# Shaping a helical minibinder against ribonuclease VapC

The starting design is a 69-residue minibinder that lays its third helix across a largely helical surface of its target, ribonuclease VapC from Alphaproteobacteria. All structures and binding effects described here are computed predictions, not experimental observations.

Target sequence: MTSVVFDASAVLALVRDEPGADKVAPHVGRAAISAVNLQEVVKELLLSGLDEPTTRELLDELRLDVRAHDVAAAYAAAALHAQTRQYGRGLGDRSCLALAMQLGVPALTADREWKKVRVKNLKLEHIR

Starting design: KKKKKKKKEKEIRKFQKKAKEILDDDSLSDDETDKKLKKLLKRFRKNPGNSEPFLIIYRVFEFRIAFRR

Here is the predicted structure of the unmutated complex.
């Protein structure tokens, strides 16, 4: 059963053993992630020098429930634009938040910019 | 500067490959895998550069133990 949605920063904190990793680890096997956010994680790992097969092995261990950015996700994320545009949020951020609202669970993040975000029916958990 | 960076990247890939071979060796127990990876990490730390890829490979091993199915 999914208990949380990870944004990219939460996953990166876990795999890199950054501050807050201990707050992410208990959710492993029970977390969803938008494919848009997964793309960001994969990009950062490849840029750090990890090859694709090893990146796949690492992320497979997390047993992420990867959710496609389909038509419904696109509309849900777009609907958040008016409430979030003043924060300079990107496409991936809104995809994460929309998924969390869809599933009725918190979004877990290391991004301090989300401390300002106020959206009805959205729960954010900050790992640091 | 470009030559030095290219040489470091090649060295990091060599350690990454060795770490991957240890991780993928089905003949090793968890204890043997841990010992070999830690020994390789010690050697890599004596030749510093970007160690992130190796630490991430060791993280794969940690996750296998921690989240074993």
């Amino acid at each position: 059963m999914t208990s949380v949605v990870f944004d990219a920063s939460a996953v990166l904190a876990l795999v890199r053993d950054e501050p807050g990793a201990d707050k992410v680890a208990p959710h492993v096997g029970r977390a969803a992630i938008s494919a848009v956010n997964l793309q960001e994680v994969v990009k950062e790992l490849l840029l750090s020098g990890l090859d694709e097969p090893t990146t796949r092995e690492l992320l497979d261990e997390l047993r992420l429930d990867v959710r496609a950015h389909d038509v419904a996700a696109a509309y849900a994320a777009a609907a958040l634009h008016a409430q979030t545009r003043q924060y300079g949020r990107g496409l991936g951020d809104r995809s994460c938040l929309a998924l969390a609202m869809q599933l009725g669970v918190p979004a877990l993040t290391a991004d301090r910019e989300w401390k300002k975000v106020r959206v009805k029916n959205l729960k954010l958990e900050h790992i640091r | 500067k470009k030559k030095k960076k290219k040489k470091k990247e090649k060295e990091i890939r060599k350690f990454q490959k060795k770490a991957k071979e240890i991780l993928d060796d089905d003949s090793l127990s968890d204890d043997e895998t841990d010992k070999k990876l830690k020994k390789l990490l010690k050697r890599f730390r004596k030749n510093p550069g970007n160690s992130e890829p190796f630490l991430i490979i060791y993280r794969v091993f940690e996750f296998r133990i921690a989240f074993r199915r």

Binder residues Ile56, Val60 and Phe63 cover a nonpolar patch that includes target Leu14, Val15, Leu50 and Leu58. Around it, binder Glu52 pairs with target Arg16, binder Arg59 with target Asp17, and binder Arg64 with target Glu57 and Glu61. From the binder's first helix, Lys20 also reaches target Glu57.

## Round 1: R59A and V60E

With R59A and V60E, predicted affinity decreases sharply, and the starting design remains the current lead. Binder Arg59 gives up its pairing with target Asp17, while a carboxylate replaces the valine facing target Leu58. Burying that charge is probably costly, but the model finds no reliable bound arrangement to inspect.

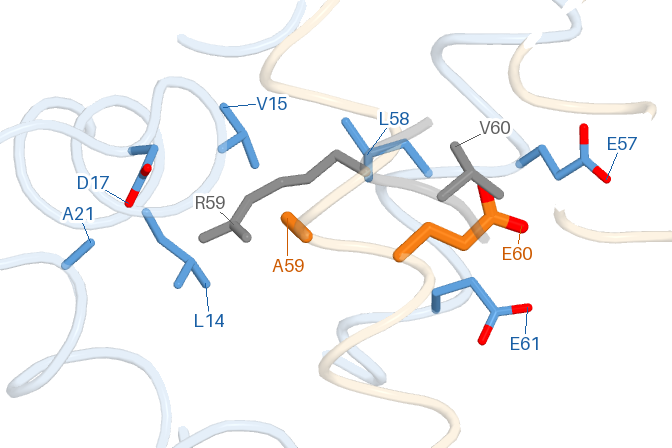
R59A and V60E near target Leu14, Val15, Asp17 and Leu58, with old side chains gray, new ones orange and target residues blue. In every panel, a dashed line is a polar contact in that particular model; a bond that most other predictions lack is treated as absent in the text.

## Round 2: E52L and R59K

E52L with R59K causes a large decrease in predicted affinity, and both are dropped. In the current lead, these positions form salt bridges to target Arg16 and Asp17. Keeping a positive charge at binder position 59 is not enough here, and because the variant cannot be placed with confidence, the cause stays open.

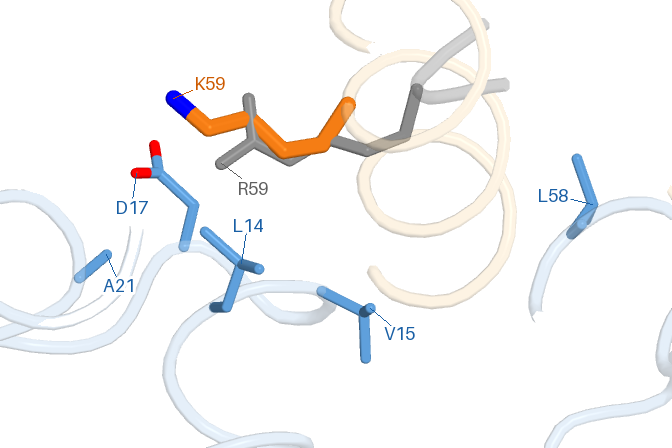
R59K beside target Leu14, Val15 and Asp17.

## Round 3: Q16A and R59N

Q16A and R59N increase predicted affinity, giving a new lead. Binder Asn59 lacks arginine's salt bridge to target Asp17, and hydrogen-bonds to the target backbone at Val15 instead of Leu14. Binder Ala16, like the glutamine before it, only grazes the target.

Elsewhere, binder Arg13 settles against target Asp51, binder Lys20 pairs with target Glu61, and binder Phe63 trades target Leu14 for Val28. The smaller side chains may let the helices reseat, though neither mutation can be credited alone.

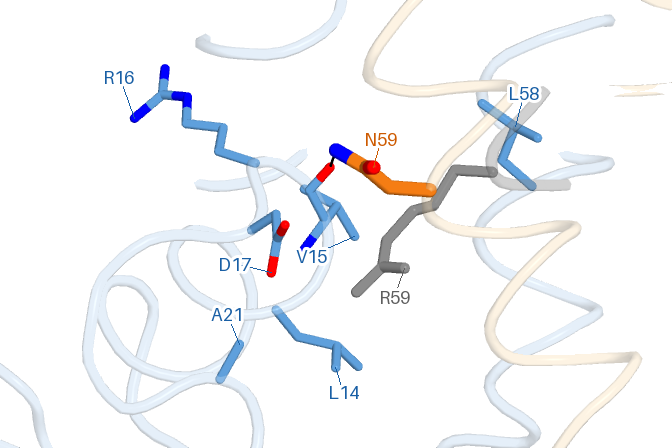
R59N with target Leu14, Val15, Arg16 and Asp17.

## Round 4: I57V and F63Y

I57V and F63Y leave predicted affinity essentially unchanged and are not kept. The shorter binder Val57 holds target Leu58 but no longer reaches Leu50 or Thr54. Binder Tyr63 rests on target Ala25 and Val28 just as phenylalanine does, with no target partner for its hydroxyl. Binder Glu9 also comes close to the like-charged target Asp51.

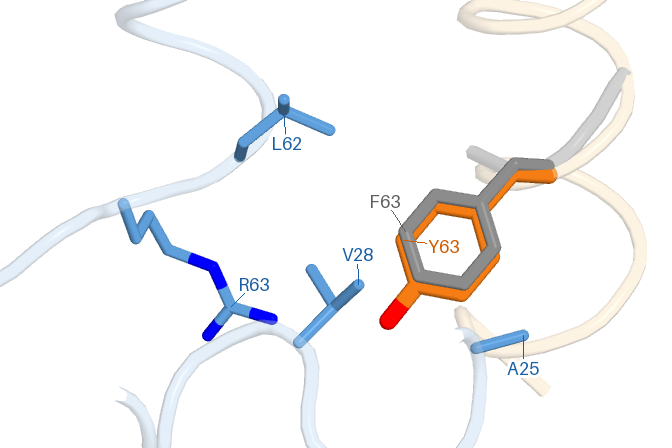
F63Y among target Ala25, Val28, Leu62 and Arg63.

## Round 5: E9K and D34S

After E9K and D34S, predicted affinity increases, and both mutations carry forward. Binder position 9 only brushes target Gly49 before and after, and position 34, in the second helix, makes no lasting contact. Direct contacts do not explain the gain, although a more positive binder may suit this acidic surface.

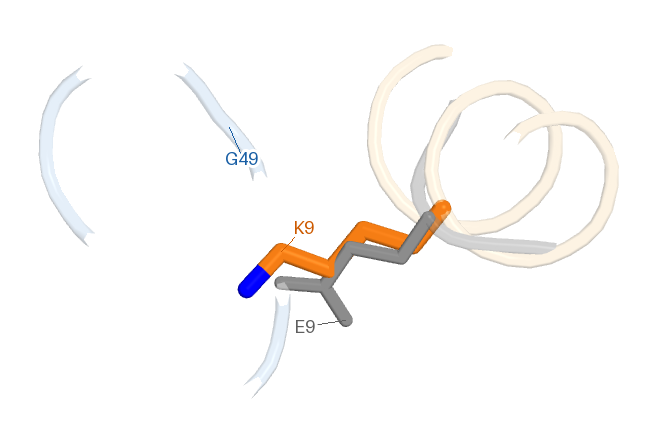
E9K near target Gly49.

## Round 6: I12V and A16I

The pair I12V and A16I decreases predicted affinity, so the current lead stands. Binder Val12 stays peripheral, while Ile16 now presses on target Thr54. Binder Ile57 loses that threonine, binder Arg13 loses its packing against target Asp51, and binder Lys20 switches from target Glu61 to Glu57. Added bulk at position 16 may partly undo the seating reached in round 3.

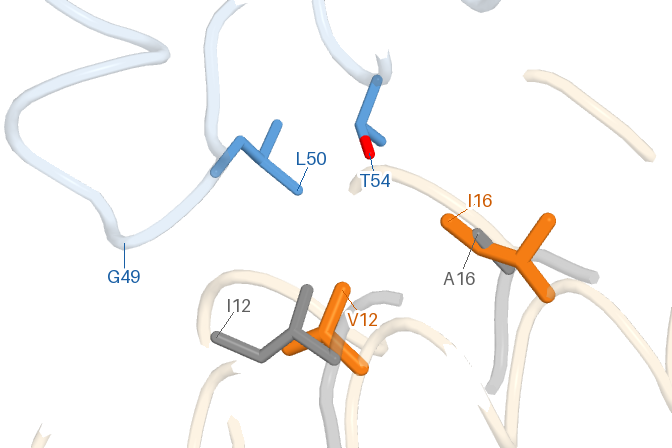
I12V and A16I facing target Gly49, Leu50 and Thr54.

## Round 7: I56Q and R64L

With I56Q and R64L, predicted affinity holds level, and neither is adopted. Binder Gln56 exchanges nonpolar contact with target Leu45 for a hydrogen bond to target Ser48. Binder Leu64 still touches target Glu61 but cannot reproduce arginine's salt bridge or backbone hydrogen bond. New packing elsewhere, including binder Phe63 against target Leu14, may offset the losses.

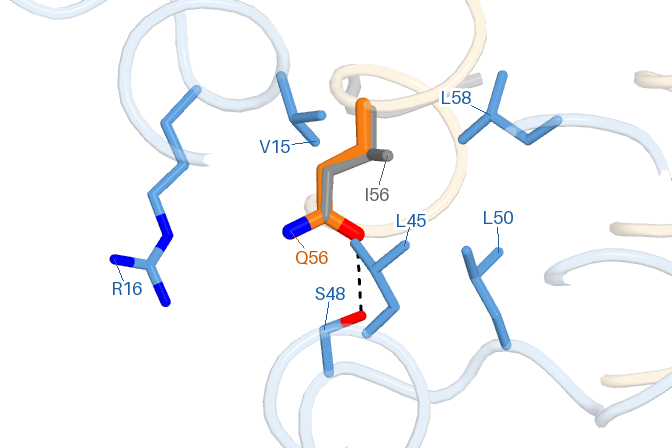
I56Q among target Val15, Leu45, Ser48 and Leu50.

## Round 8: E62K and F63Y

E62K and F63Y together increase predicted affinity and enter the current lead. Where binder Glu62 has no stable partner, Lys62 forms a salt bridge with target Asp17. Binder Tyr63 hydrogen-bonds to the same aspartate, and its ring shifts from target Val28 to Leu14 while retaining Ala25.

The same tyrosine makes no such bond in round 4. Plausibly, replacing the neighboring acid with a base helps this end of the helix engage target Asp17.

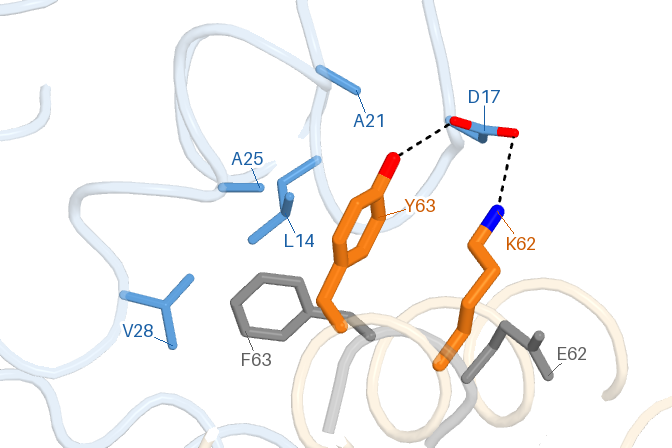
E62K and F63Y with target Leu14, Asp17, Ala21 and Ala25.

## Round 9: E52K and P53E

Combining E52K with P53E decreases predicted affinity, and the pair is set aside. Binder Lys52 keeps contact with target Ser48 but loses the salt bridge to target Arg16. Binder Glu53 spreads over target Ser48, Gly49 and Leu50, where proline meets only the leucine. A carboxylate with no countercharge may suit this loop poorly, despite the broader contact.

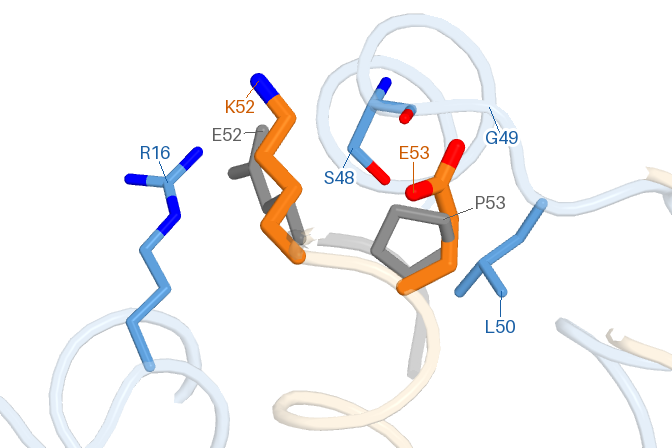
E52K and P53E beside target Arg16, Ser48, Gly49 and Leu50.

## Round 10: E52K and R69E

E52K with R69E has no clear effect on predicted affinity, leaving the current lead in place. The bridge to target Arg16 is lost again, while the binder's terminal residue, previously just skimming target Arg63, gains a backbone hydrogen bond to it. Either this compensates, or P53E is the greater liability in round 9.

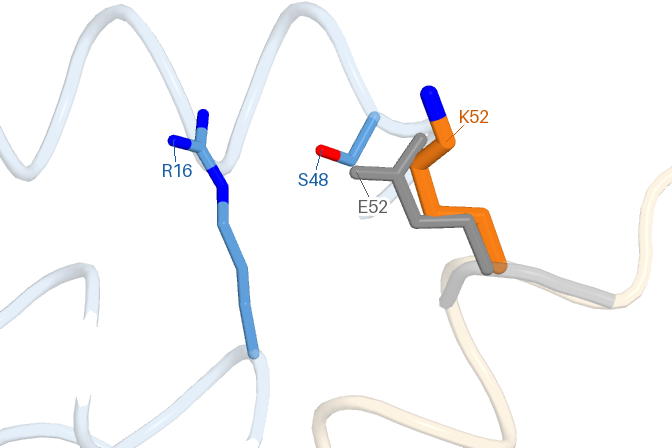
E52K near target Arg16 and Ser48.

## Round 11: I57L and F67Y

I57L and F67Y bring a decrease in predicted affinity and are discarded. Binder Leu57 meets the same target residues as isoleucine, namely Leu50, Thr54 and Leu58, but binder Phe61 loses its hold on target Leu58. Binder Tyr67 moves from target Val28 to Ala25 and Pro26. Altered branching or the added hydroxyl may disturb a close fit.

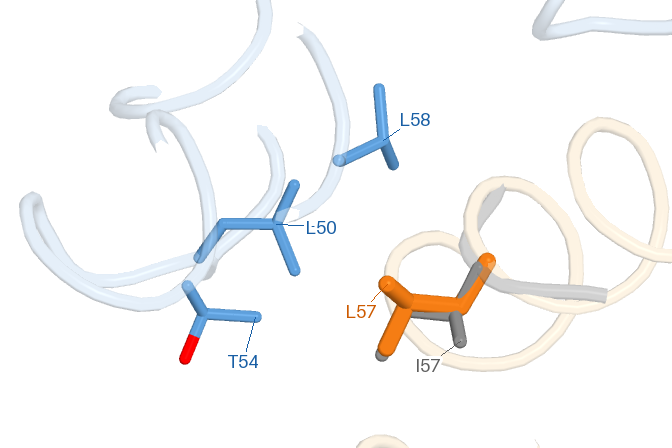
I57L against target Leu50, Thr54 and Leu58.

## Round 12: R13F and R64Q

Under R13F and R64Q, predicted affinity decreases, so both arginines stay. Binder Phe13 makes no lasting contact where arginine pairs with target Asp51. Binder Gln64 only grazes target Glu61, which arginine holds through both side chain and backbone. Lost charge pairing is the likely cost.

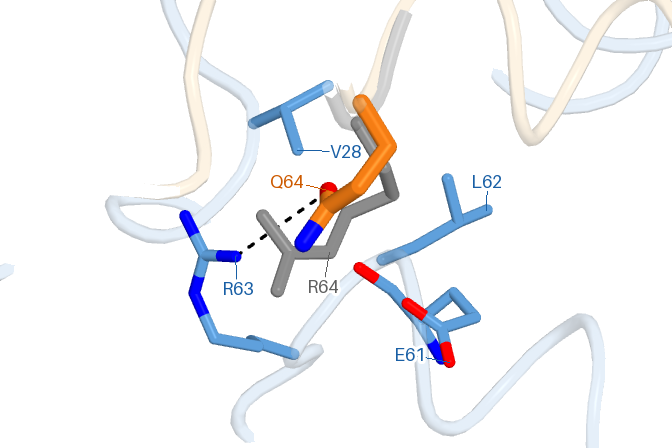
R64Q near target Val28, Glu61, Leu62 and Arg63.

## Round 13: R13M and R64H

R13M and R64H also decrease predicted affinity and are not retained. Binder His64 hydrogen-bonds to target Glu61 without a salt bridge, and binder Met13 scarcely reaches target Asp51. Since round 7 tolerates losing binder Arg64, Arg13 may matter more, though it is never changed alone.

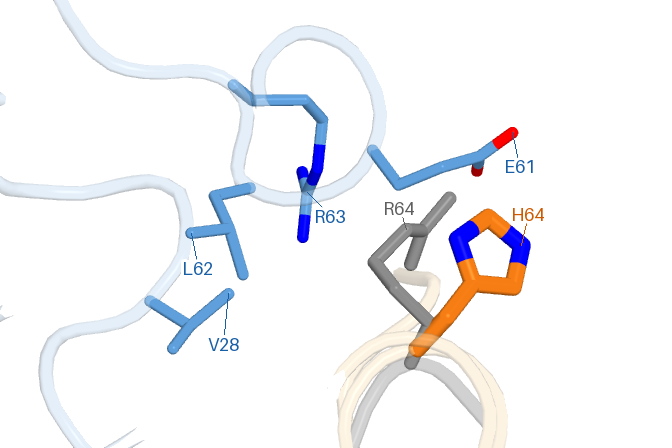
R64H with target Val28, Glu61, Leu62 and Arg63.

## Round 14: K9T and Y63F

K9T and Y63F leave predicted affinity about where it is, and the current lead continues. Binder Thr9 gains contact with target Asp51. Binder Phe63 keeps its place on target Leu14 and Ala25 but cannot hydrogen-bond to target Asp17. The hydroxyl thus seems dispensable, hinting that the lysine contributes more in round 8, unless threonine masks a loss here.

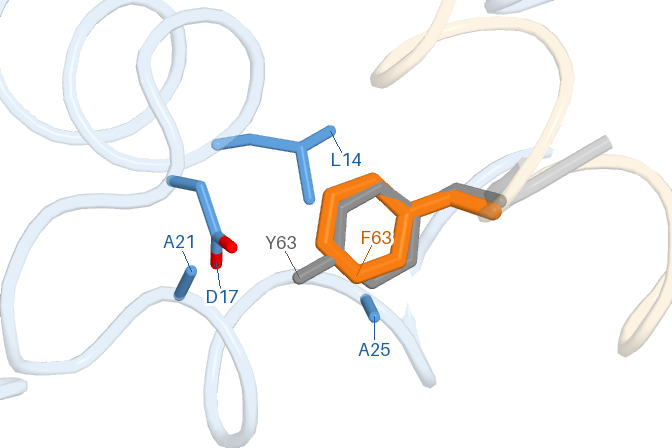
Y63F among target Leu14, Asp17, Ala21 and Ala25.

## Round 15: F15M and R45L

With F15M and R45L, predicted affinity increases, and the variant becomes the current lead. Neither binder position has a persistent target contact before or after, although binder Ile56 gains contact with target Leu50. The effect is presumably indirect, perhaps through the way the binder's helices fit together.

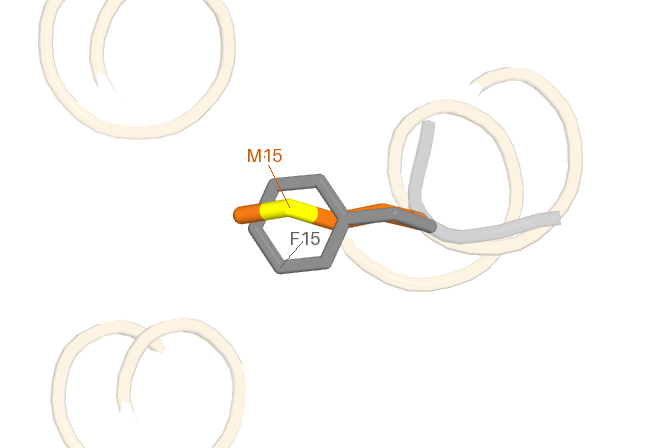
F15M in the binder, with no target residue close enough to be drawn.

## Round 16: K3A and D24Y

K3A and D24Y produce no appreciable change in predicted affinity and are left out. Binder position 3 stays out of the interface. Binder Tyr24, replacing an unengaged aspartate, hydrogen-bonds to target Glu61 and Arg63. However, binder Lys20 loses its salt bridge to that glutamate and binder Val60 its packing there, so the new contacts appear merely to replace old ones.

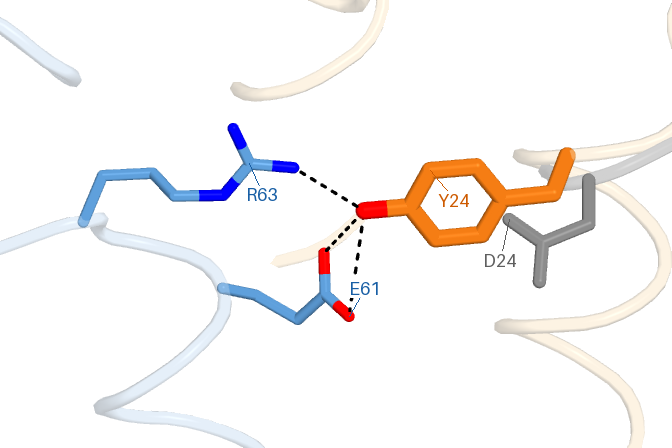
D24Y beside target Glu61 and Arg63.

## The resulting design

The best design comes from round 15 and carries E9K, F15M, Q16A, D34S, R45L, R59N, E62K and F63Y. Its predicted affinity is far higher than that of the start, and its interface is modelled with confidence.

Final design: KKKKKKKKKKEIRKMAKKAKEILDDDSLSDDETSKKLKKLLKRFLKNPGNSEPFLIIYNVFKYRIAFRR

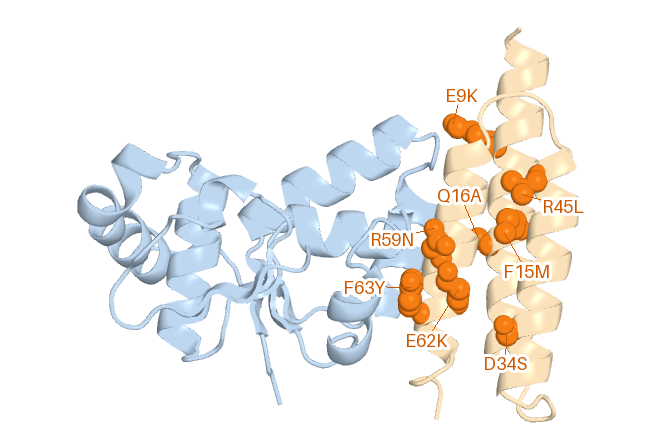
The final complex, with the target pale blue, the binder pale orange and side chains that differ from the start as orange spheres.

## What this target wants from a binder

The predictions favor a nonpolar face on the binder's third helix. Binder Pro53, Ile56, Ile57, Val60 and Phe61 cover target Val15, Leu45, Leu50 and Leu58. Tyrosine or phenylalanine at binder position 63 lies on target Leu14 and Ala25, and binder Phe67 extends the contact to target Pro26 and Val28.

Around that face, they favor bases opposite the target's acids: binder Arg13 for target Asp51, binder Lys20 and Arg64 for target Glu61, and binder Lys62 for target Asp17. Binder Asn59 supplies a hydrogen bond to the backbone of target Val15, and binder Glu52 pairs with target Arg16. Binder positions 52, 56 and 64 tolerate change in some combinations.

Although the mutations all come in pairs, the predictions argue against acids at binder positions 53 and 60, bulk at 16, loss of the arginine at 13, and reshaping 57 and 67 together. They favor preserving a snug nonpolar center and matching the charges at its rim.